# A nanobody against ribosomal protein uS17

The target is bacterial small ribosomal subunit protein uS17.

Target sequence: MPKKRLVGVVVSDKMDKTVTVKVERLVKHAKFGKYVKRTKKFYAHDENNACRVGDVVEIEESRPLSKLKRWVVVNILERSKLSETPEIEETIDIEGGSEQ

Starting nanobody, numbered sequentially along the chain: QVQLQESGGGLVQAGGSLRLSCTTSGFTFPIRVLSWFRQAPGEEREFVGAILVSYGVTYYADSVKGRFTISRDNAKNTFYLQMNSLKTEDTAVYYCAANVEFWILSSDEEDYDYWGQGTQVTVSS

Predicted complex (target, then binder):
């Protein structure tokens, strides 16, 4: 049986052989009928310390390596463009009307 | 109104080829993952393969790797399963399934919220 894989963006590479990967998902707000973005972070094993912040990576489910680390980096799909970062275009959420 | 509709199934001799289509409609967001599953009579539904749509990355079950290829029609909302070197063991109802929420390659049926009704493929010896 193939193991699960997720795609996300590396947001931290501070730890030896461990990266934090942010995965975005669209969640439908049932009451207002619009999709909103949600994010979840996963700890993934990076055996060769090959990932850098901003890389788009594939992570594969594995048996637990620790309480929090159940994923392994298996592919880098896109390399970060951090060599020139005059601005960061992030923080725009699509409002789904979840305010009360 | 979200729909997946498989087509292209039929009877084919062992060693032959067949191409299935999965036509998508009514999706308000781009499909993230499109997968193919199959179910033979009396068996569990099994994973065949998947495509990470924007990245073009494909993944296949070991039983079909090298024989089956997933692709997409860039101009239309249609995905294909090209099946070559067919074996009698490939006889099954084939389903396409989609996830729009996030990038998950999974063999678990529970990770797909949208399913087609299936198309029969029969491989005779």
């Amino acid at each position: 049986m193939p193991k699960k894989r997720l795609v996300g963006v590396v947001v931290s590479d501070k730890m030896d052989k461990t990266v934090t990967v942010k995965v975005e998902r669209l969640v439908k707000h049932a009451k207002f009928g619009k999709y909103v973005k949600r994010t979840k972070k996963f700890y993934a094993h990076d055996e060769n310390n090959a990932c850098r912040v901003g890389d788009v990576v594939e992570i594969e489910e594995s048996r637990p390596l620790s309480k929090l680390k159940r994923w392994v980096v298996v592919n880098i799909l896109e390399r970060s463009k951090l060599s020139e970062t005059p601005e960061i275009e992030e923080t725009i959420d699509i409002e789904g009307g979840s305010e009360q | 109104q979200v729909q997946l509709q498989e087509s292209g199934g039929g009877l084919v001799q062992a060693g032959g080829s067949l191409r299935l289509s999965c036509t998508t409609s009514g999706f308000t967001f781009p499909i993230r993952v499109l997968s193919w599953f199959r179910q033979a009579p009396g068996e569990e539904r099994e994973f065949v393969g998947a495509i990470l749509v924007s990245y073009g990355v494909t993944y296949y079950a070991d039983s079909v790797k090298g024989r089956f290829t997933i692709s997409r029609d860039n101009a239309k909302n249609t995905f294909y399963l090209q099946m070559n070197s067919l074996k009698t063991e490939d006889t099954a109802v084939y389903y396409c399934a989609a996830n729009v929420e996030f990038w998950i390659l999974s063999s678990d049926e529970e990770d797909y919220d949208y399913w087609g009704q299936g198309t029969q493929v029969t491989v005779s010896s």

Every structure and every effect on binding here is a computational prediction, with nothing measured.

## CDR2 and the patch around target L26

The thing to know about V57L is that it is predicted to leave the interaction with the target about where it was. In CDR2, V57 only grazes target E58 and L77. The longer leucine settles against L77, and binder S107 picks up target M1, but neither contact brings a clear gain. The starting sequence remains the template, meaning the best design so far, on which each mutant is built.

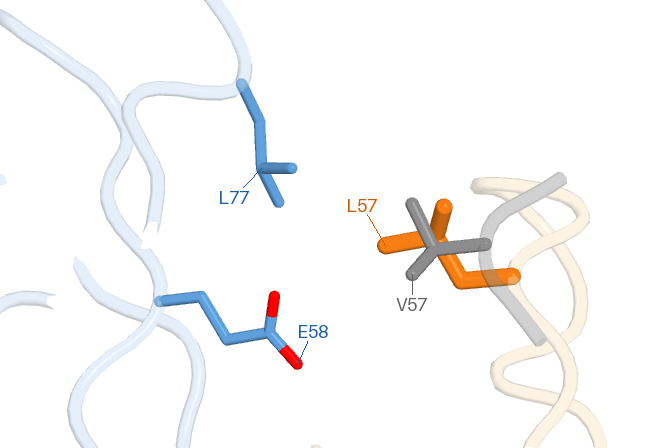
V57L beside target E58 and L77, with the old side chain gray, the new one orange and target residues blue. These views use one predicted model apiece and draw its polar contacts as dashes; the text follows the consensus of the predictions, so the two can differ.

F29L, in CDR1, favors predicted binding. Phenylalanine and leucine both lie against target L26 and Y35, so the contacts alone do not explain the gain. Perhaps the smaller, more flexible side chain fits this hydrophobic patch more comfortably. F29L joins the template.

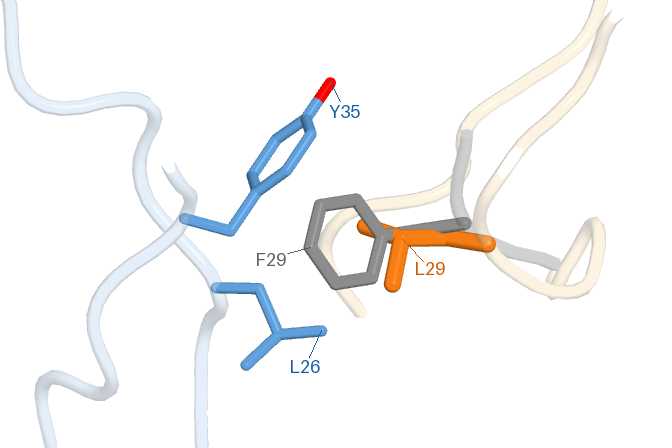
F29L with target L26 and Y35.

The binder with E101L+W103E, both in CDR3, is predicted to outbind the template. Position 101 trades a salt bridge to target R25 for contact with target Y35, keeping its packing and backbone hydrogen bond with target L26. Position 103 still touches target V7 and pairs with its backbone, a bond that needs no particular side chain. Neither swap can take the credit alone, and both are carried forward.

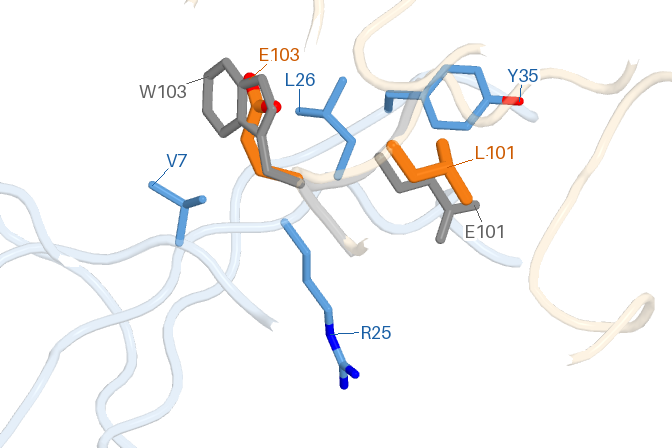
E101L+W103E with target V7, R25, L26 and Y35.

## The target's strands

Predicted binding verdict on Y55L+I104F: much worsened. In the template, Y55 of CDR2 spreads across target V7, V56, L77 and E78, while I104 of CDR3 rests on target L6. The mutant cannot be placed reliably on the target, so its contacts are unknown. Losing a broad ring at 55, crowding position 104, or both could be responsible.

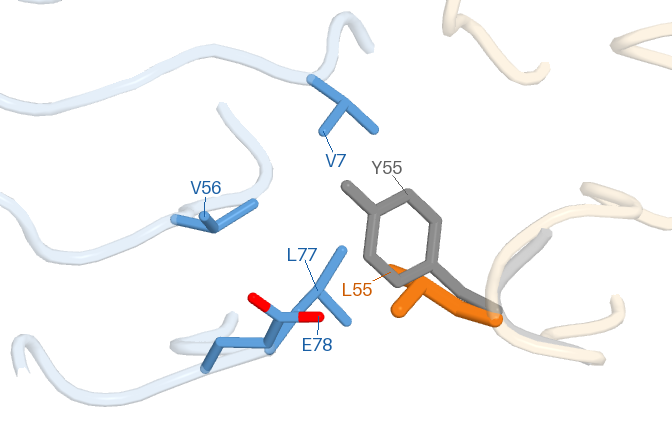
Y55L laid onto the template's pose, with target V7, V56, L77 and E78.

The thing to know about F102I is that it strengthens the modelled interaction. This CDR3 position keeps its contact with target R25 and shifts from target L6 to V23. A compact, branched side chain may suit that spot better than a flat ring, and isoleucine generally favors an extended backbone. F102I enters the template.

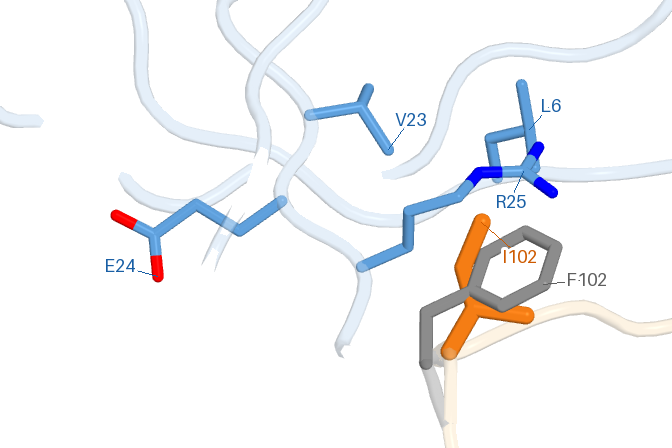
F102I with target L6, V23, E24 and R25.

L52N+L101A, spanning CDR2 and CDR3, strongly disfavors predicted binding. Polar N52 hardly reaches target V7, where leucine sat snugly. A101 keeps its backbone bond and contact with target L26 but loses target Y35. Binder L105 stops packing against target R5, and binder Y59 moves its hydrogen bond from target E58 to the target K3 backbone. Reduced hydrophobic burial is a plausible cause, though the swaps are not separated.

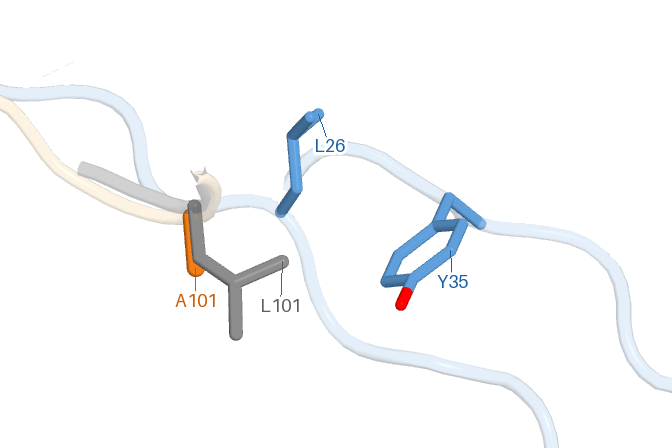
L101A with target L26 and Y35.

The binder with Y59T+D108S roughly matches the template in predicted binding. In CDR2, Y59 leans on target R5 and E58 and hydrogen-bonds to the latter, whereas threonine only brushes target P2 and R5. In CDR3, S108 gives up the salt bridge to target K4. Binder Y55 also shifts, leaving target V7 and V56 and bonding to target E78. The lost contacts appear dispensable or compensated, and the template stands.

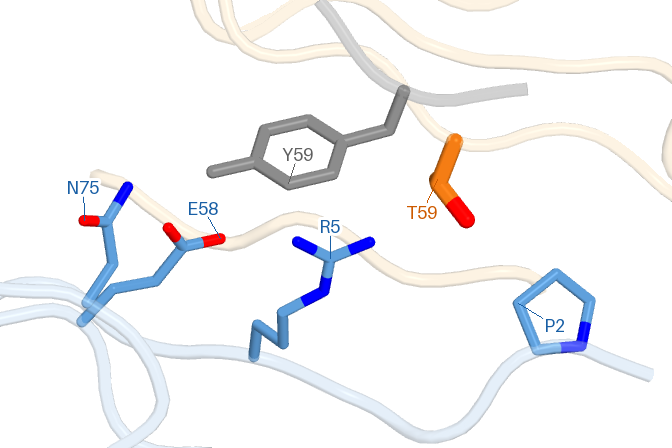
Y59T with target P2, R5, E58 and N75.

## Around target K4, L6 and L26

Computed binding verdict on S106D: worsened. In CDR3, S106 lies against target K4, and aspartate adds a salt bridge to that contact. However, binder D108 and D111 both lose their own bridges to the same lysine. The new carboxylate seems to compete for a charge that already has partners.

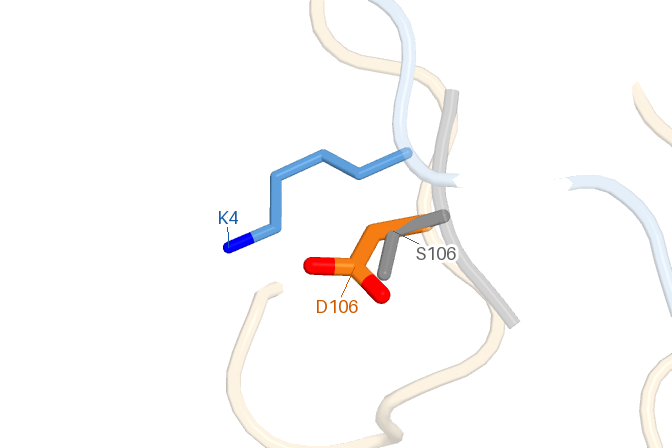
S106D with target K4.

The thing to know about L101T is that it leaves the predicted interaction essentially alone. Threonine loses target Y35 but preserves the packing and backbone bond with target L26. Reaching Y35 from here therefore looks optional, and losing it is unlikely to explain L52N+L101A by itself. The template keeps leucine.

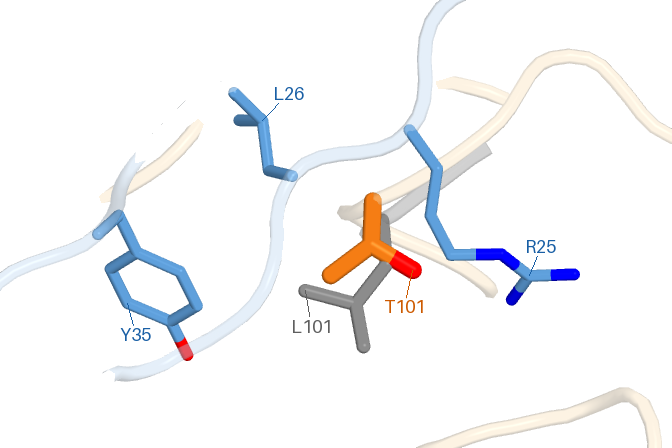
L101T with target R25, L26 and Y35.

D111S, late in CDR3, disfavors binding in the model. Aspartate forms a salt bridge with target K4, while serine finds no lasting partner. Binder S106 and D108 lose hold of K4 as well, suggesting that D111 positions the lysine for its neighbors.

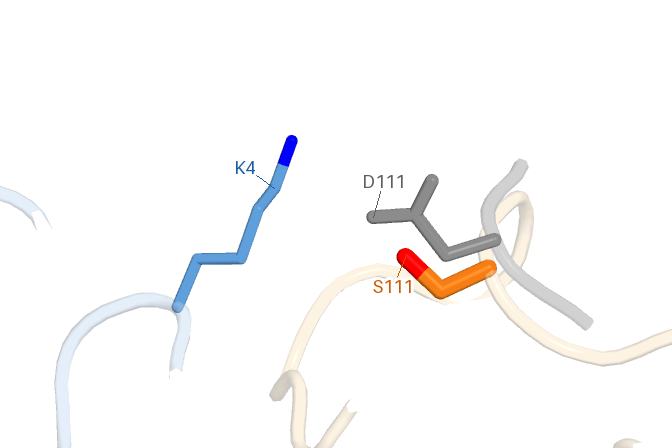
D111S with target K4.

The binder with Y55T+I104F is predicted to underperform the template by a wide margin. Y55 covers target V7, V56, L77 and E78, and I104 now sits against target K4 and L6, but no dependable arrangement emerges for their replacements. I104F is shared with Y55L+I104F, which makes it a suspect. Both mutants also remove the tyrosine, however, so the cause stays open.

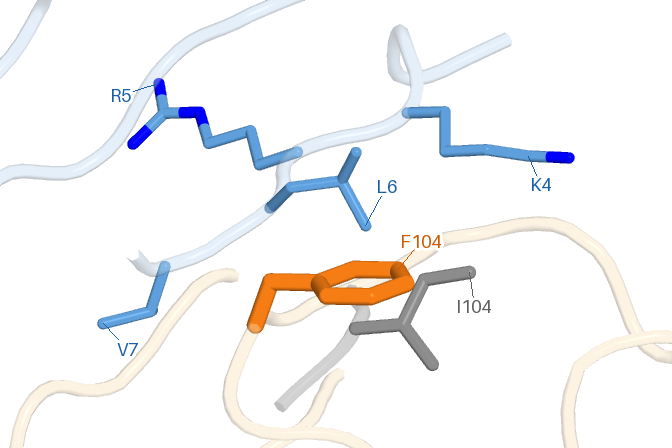
I104F laid onto the template's pose, with target K4, R5, L6 and V7.

Predicted binding verdict on R32V, in CDR1: sharply worsened. R32 makes only glancing contact with target L26, yet with valine the complex has no trustworthy geometry. The contacts do not explain this. Arginine may help shape the binder's own loops.

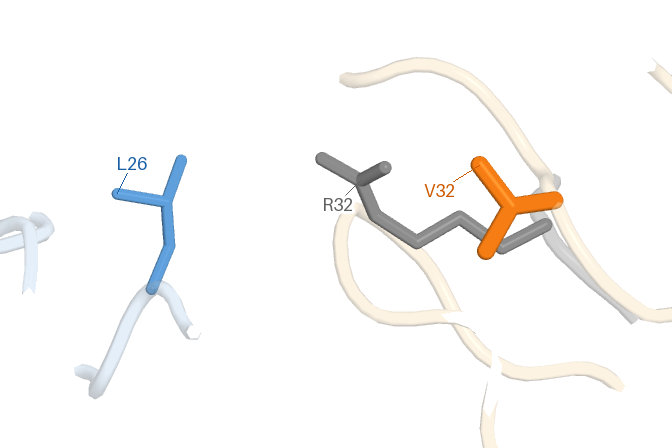
R32V with target L26.

The thing to know about L29I+D111Y is that it weakens the computed interaction. I29 keeps target Y35 but lets go of target L26. Y111 lies against target K4 and hydrogen-bonds to it in place of the salt bridge, while binder S106 and D108 disengage from K4. The resemblance to D111S suggests that charge matters at 111, although L29I may contribute.

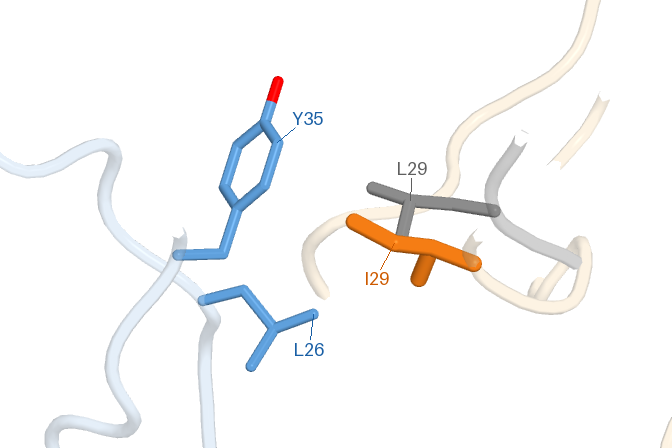
L29I with target L26 and Y35.

## CDR2 against target V7, E58 and E78

L52Y+E103A, within the binding region, heavily disfavors predicted binding. Y52 retains target V7 and adds a hydrogen bond to target E58, and A103 keeps its contact and backbone pairing with V7. Meanwhile binder Y55 loses target V7 and E78, and binder L105 loses its packing against target R5. The larger residue at 52 may displace its neighbors, but a cost from removing the glutamate cannot be excluded.

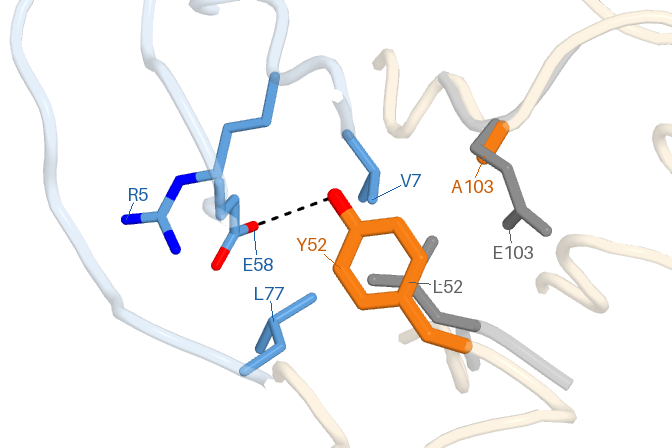
L52Y+E103A with target R5, V7, E58 and L77.

The binder with Y55R+Y59T is expected to underperform the template. R55 stays on target V56 and L77 and forms a salt bridge with target E78, but leaves target V7. T59 hydrogen-bonds to target R5 instead of E58. Because Y59T is tolerated alongside D108S, suspicion falls on Y55R: a charged side chain may suit this largely hydrophobic patch less well than a ring.

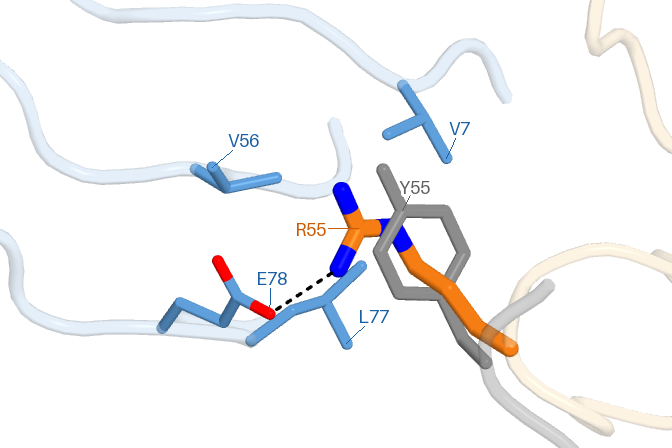
Y55R with target V7, V56, L77 and E78.

## The target's N-terminal segment

Modelled binding verdict on D108E: steady. Glutamate forms a salt bridge with target K4 just as aspartate does, and the flexible lysine presumably accommodates the extra length. The template retains D108.

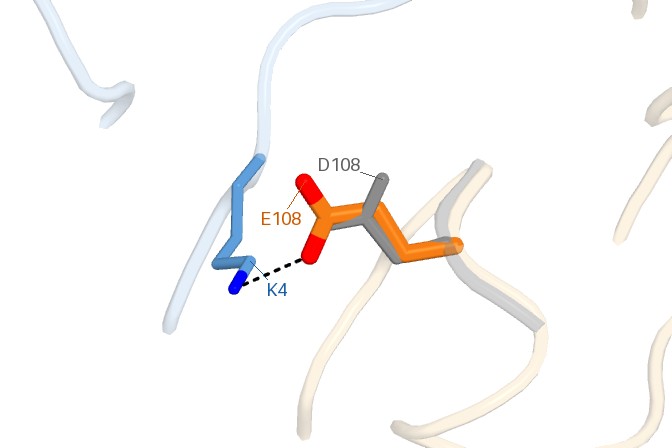
D108E with target K4.

The thing to know about V57T+I104L is that it makes little difference to the predicted interaction. T57, like valine, skims target L77, and L104 keeps isoleucine's contacts with target K4 and L6. Binder L105 loses packing against target R5, binder S106 and D108 release K4, and binder I102 gains L6. Another aliphatic residue of the same size thus seems acceptable at 104. Neither swap is kept.

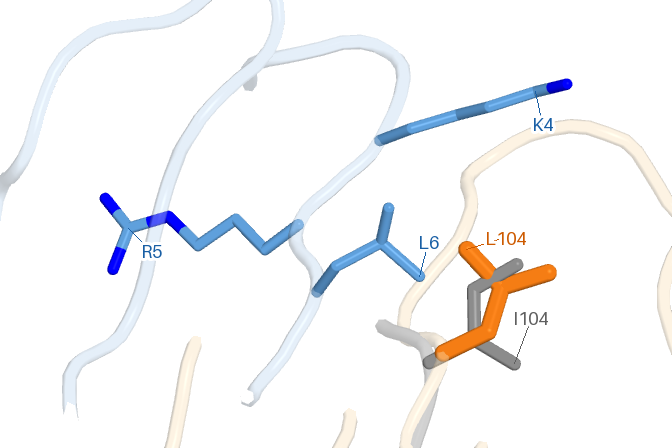
I104L with target K4, R5 and L6.

S106W, in CDR3, strongly disfavors computed binding. Tryptophan still touches target K4, but binder I104 loses its contact with that lysine and binder D111 loses its salt bridge. The hydrogen bond from binder Y59 to target E58 also disappears. The bulky ring probably disrupts an arrangement that serine leaves room for.

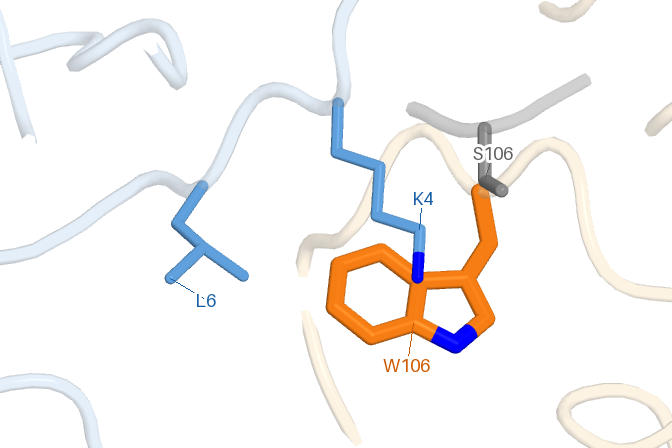
S106W with target K4 and L6.

The binder with Y59K falls short of the template in predicted binding. Lysine replaces tyrosine's contacts at target R5 and E58 with a hydrogen bond to the target K3 backbone, and brings its positive charge close to R5. Binder I104 also loses target K4. Since threonine is tolerated in Y59T+D108S, repulsion is a likelier explanation than loss of the ring alone.

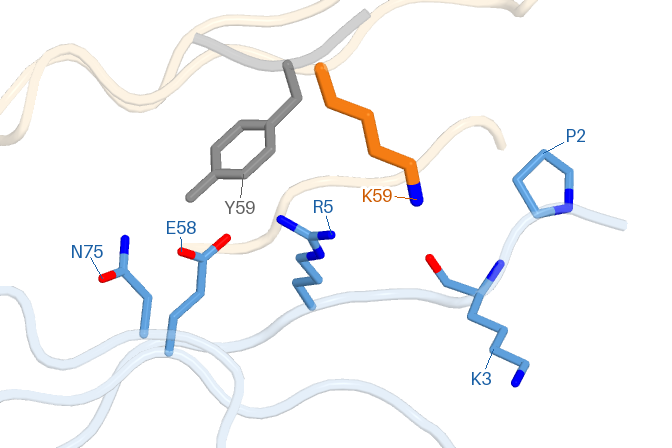
Y59K with target P2, K3, R5, E58 and N75.

## The interface as a whole

The best design in the series carries F29L+E101L+F102I+W103E. It is predicted to bind far better than the starting nanobody, with moderate confidence in the modelled interface.

Final sequence: QVQLQESGGGLVQAGGSLRLSCTTSGFTLPIRVLSWFRQAPGEEREFVGAILVSYGVTYYADSVKGRFTISRDNAKNTFYLQMNSLKTEDTAVYYCAANVLIEILSSDEEDYDYWGQGTQVTVSS

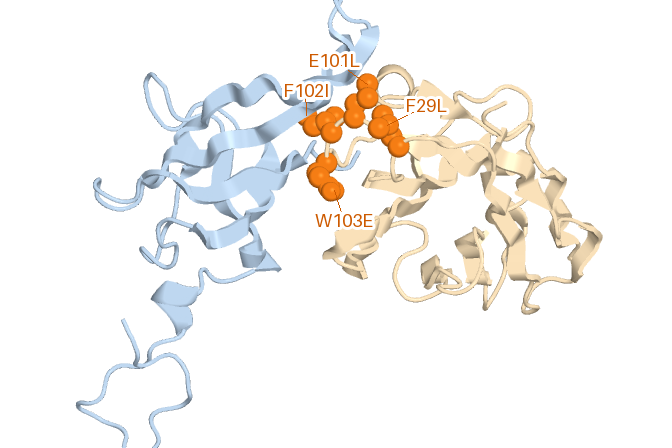
The final complex, with the target pale blue, the binder pale orange and the side chains that differ from the start as orange spheres.

The predictions favor a CDR3 that pairs its backbone with the target's strands: binder 101 with target L26, 103 with target V7, and 105 with target R5. Around this pairing they favor medium-sized aliphatic side chains, namely leucine at 29, isoleucine at 102, and isoleucine or leucine at 104. Position 101 accepts leucine or threonine, and 103 does not need a large aromatic.

At target K4, the preferred partner is binder D111, with a small, neutral serine at 106. Every mutant seen to lose the D111 bridge has weaker predicted binding, whereas 108 is more forgiving. In CDR2, the predictions support keeping L52 against target V7 and Y55 over target V56 and L77, though that evidence comes from paired swaps. Position 57 tolerates modest changes, and R32 in CDR1 is worth keeping despite its slight contact.

The predictions argue against a competing acid or a bulky ring at 106, a neutral residue at 111, and lysine at 59 beside target R5. Less certainly, they also argue against phenylalanine at 104 and asparagine or tyrosine at 52.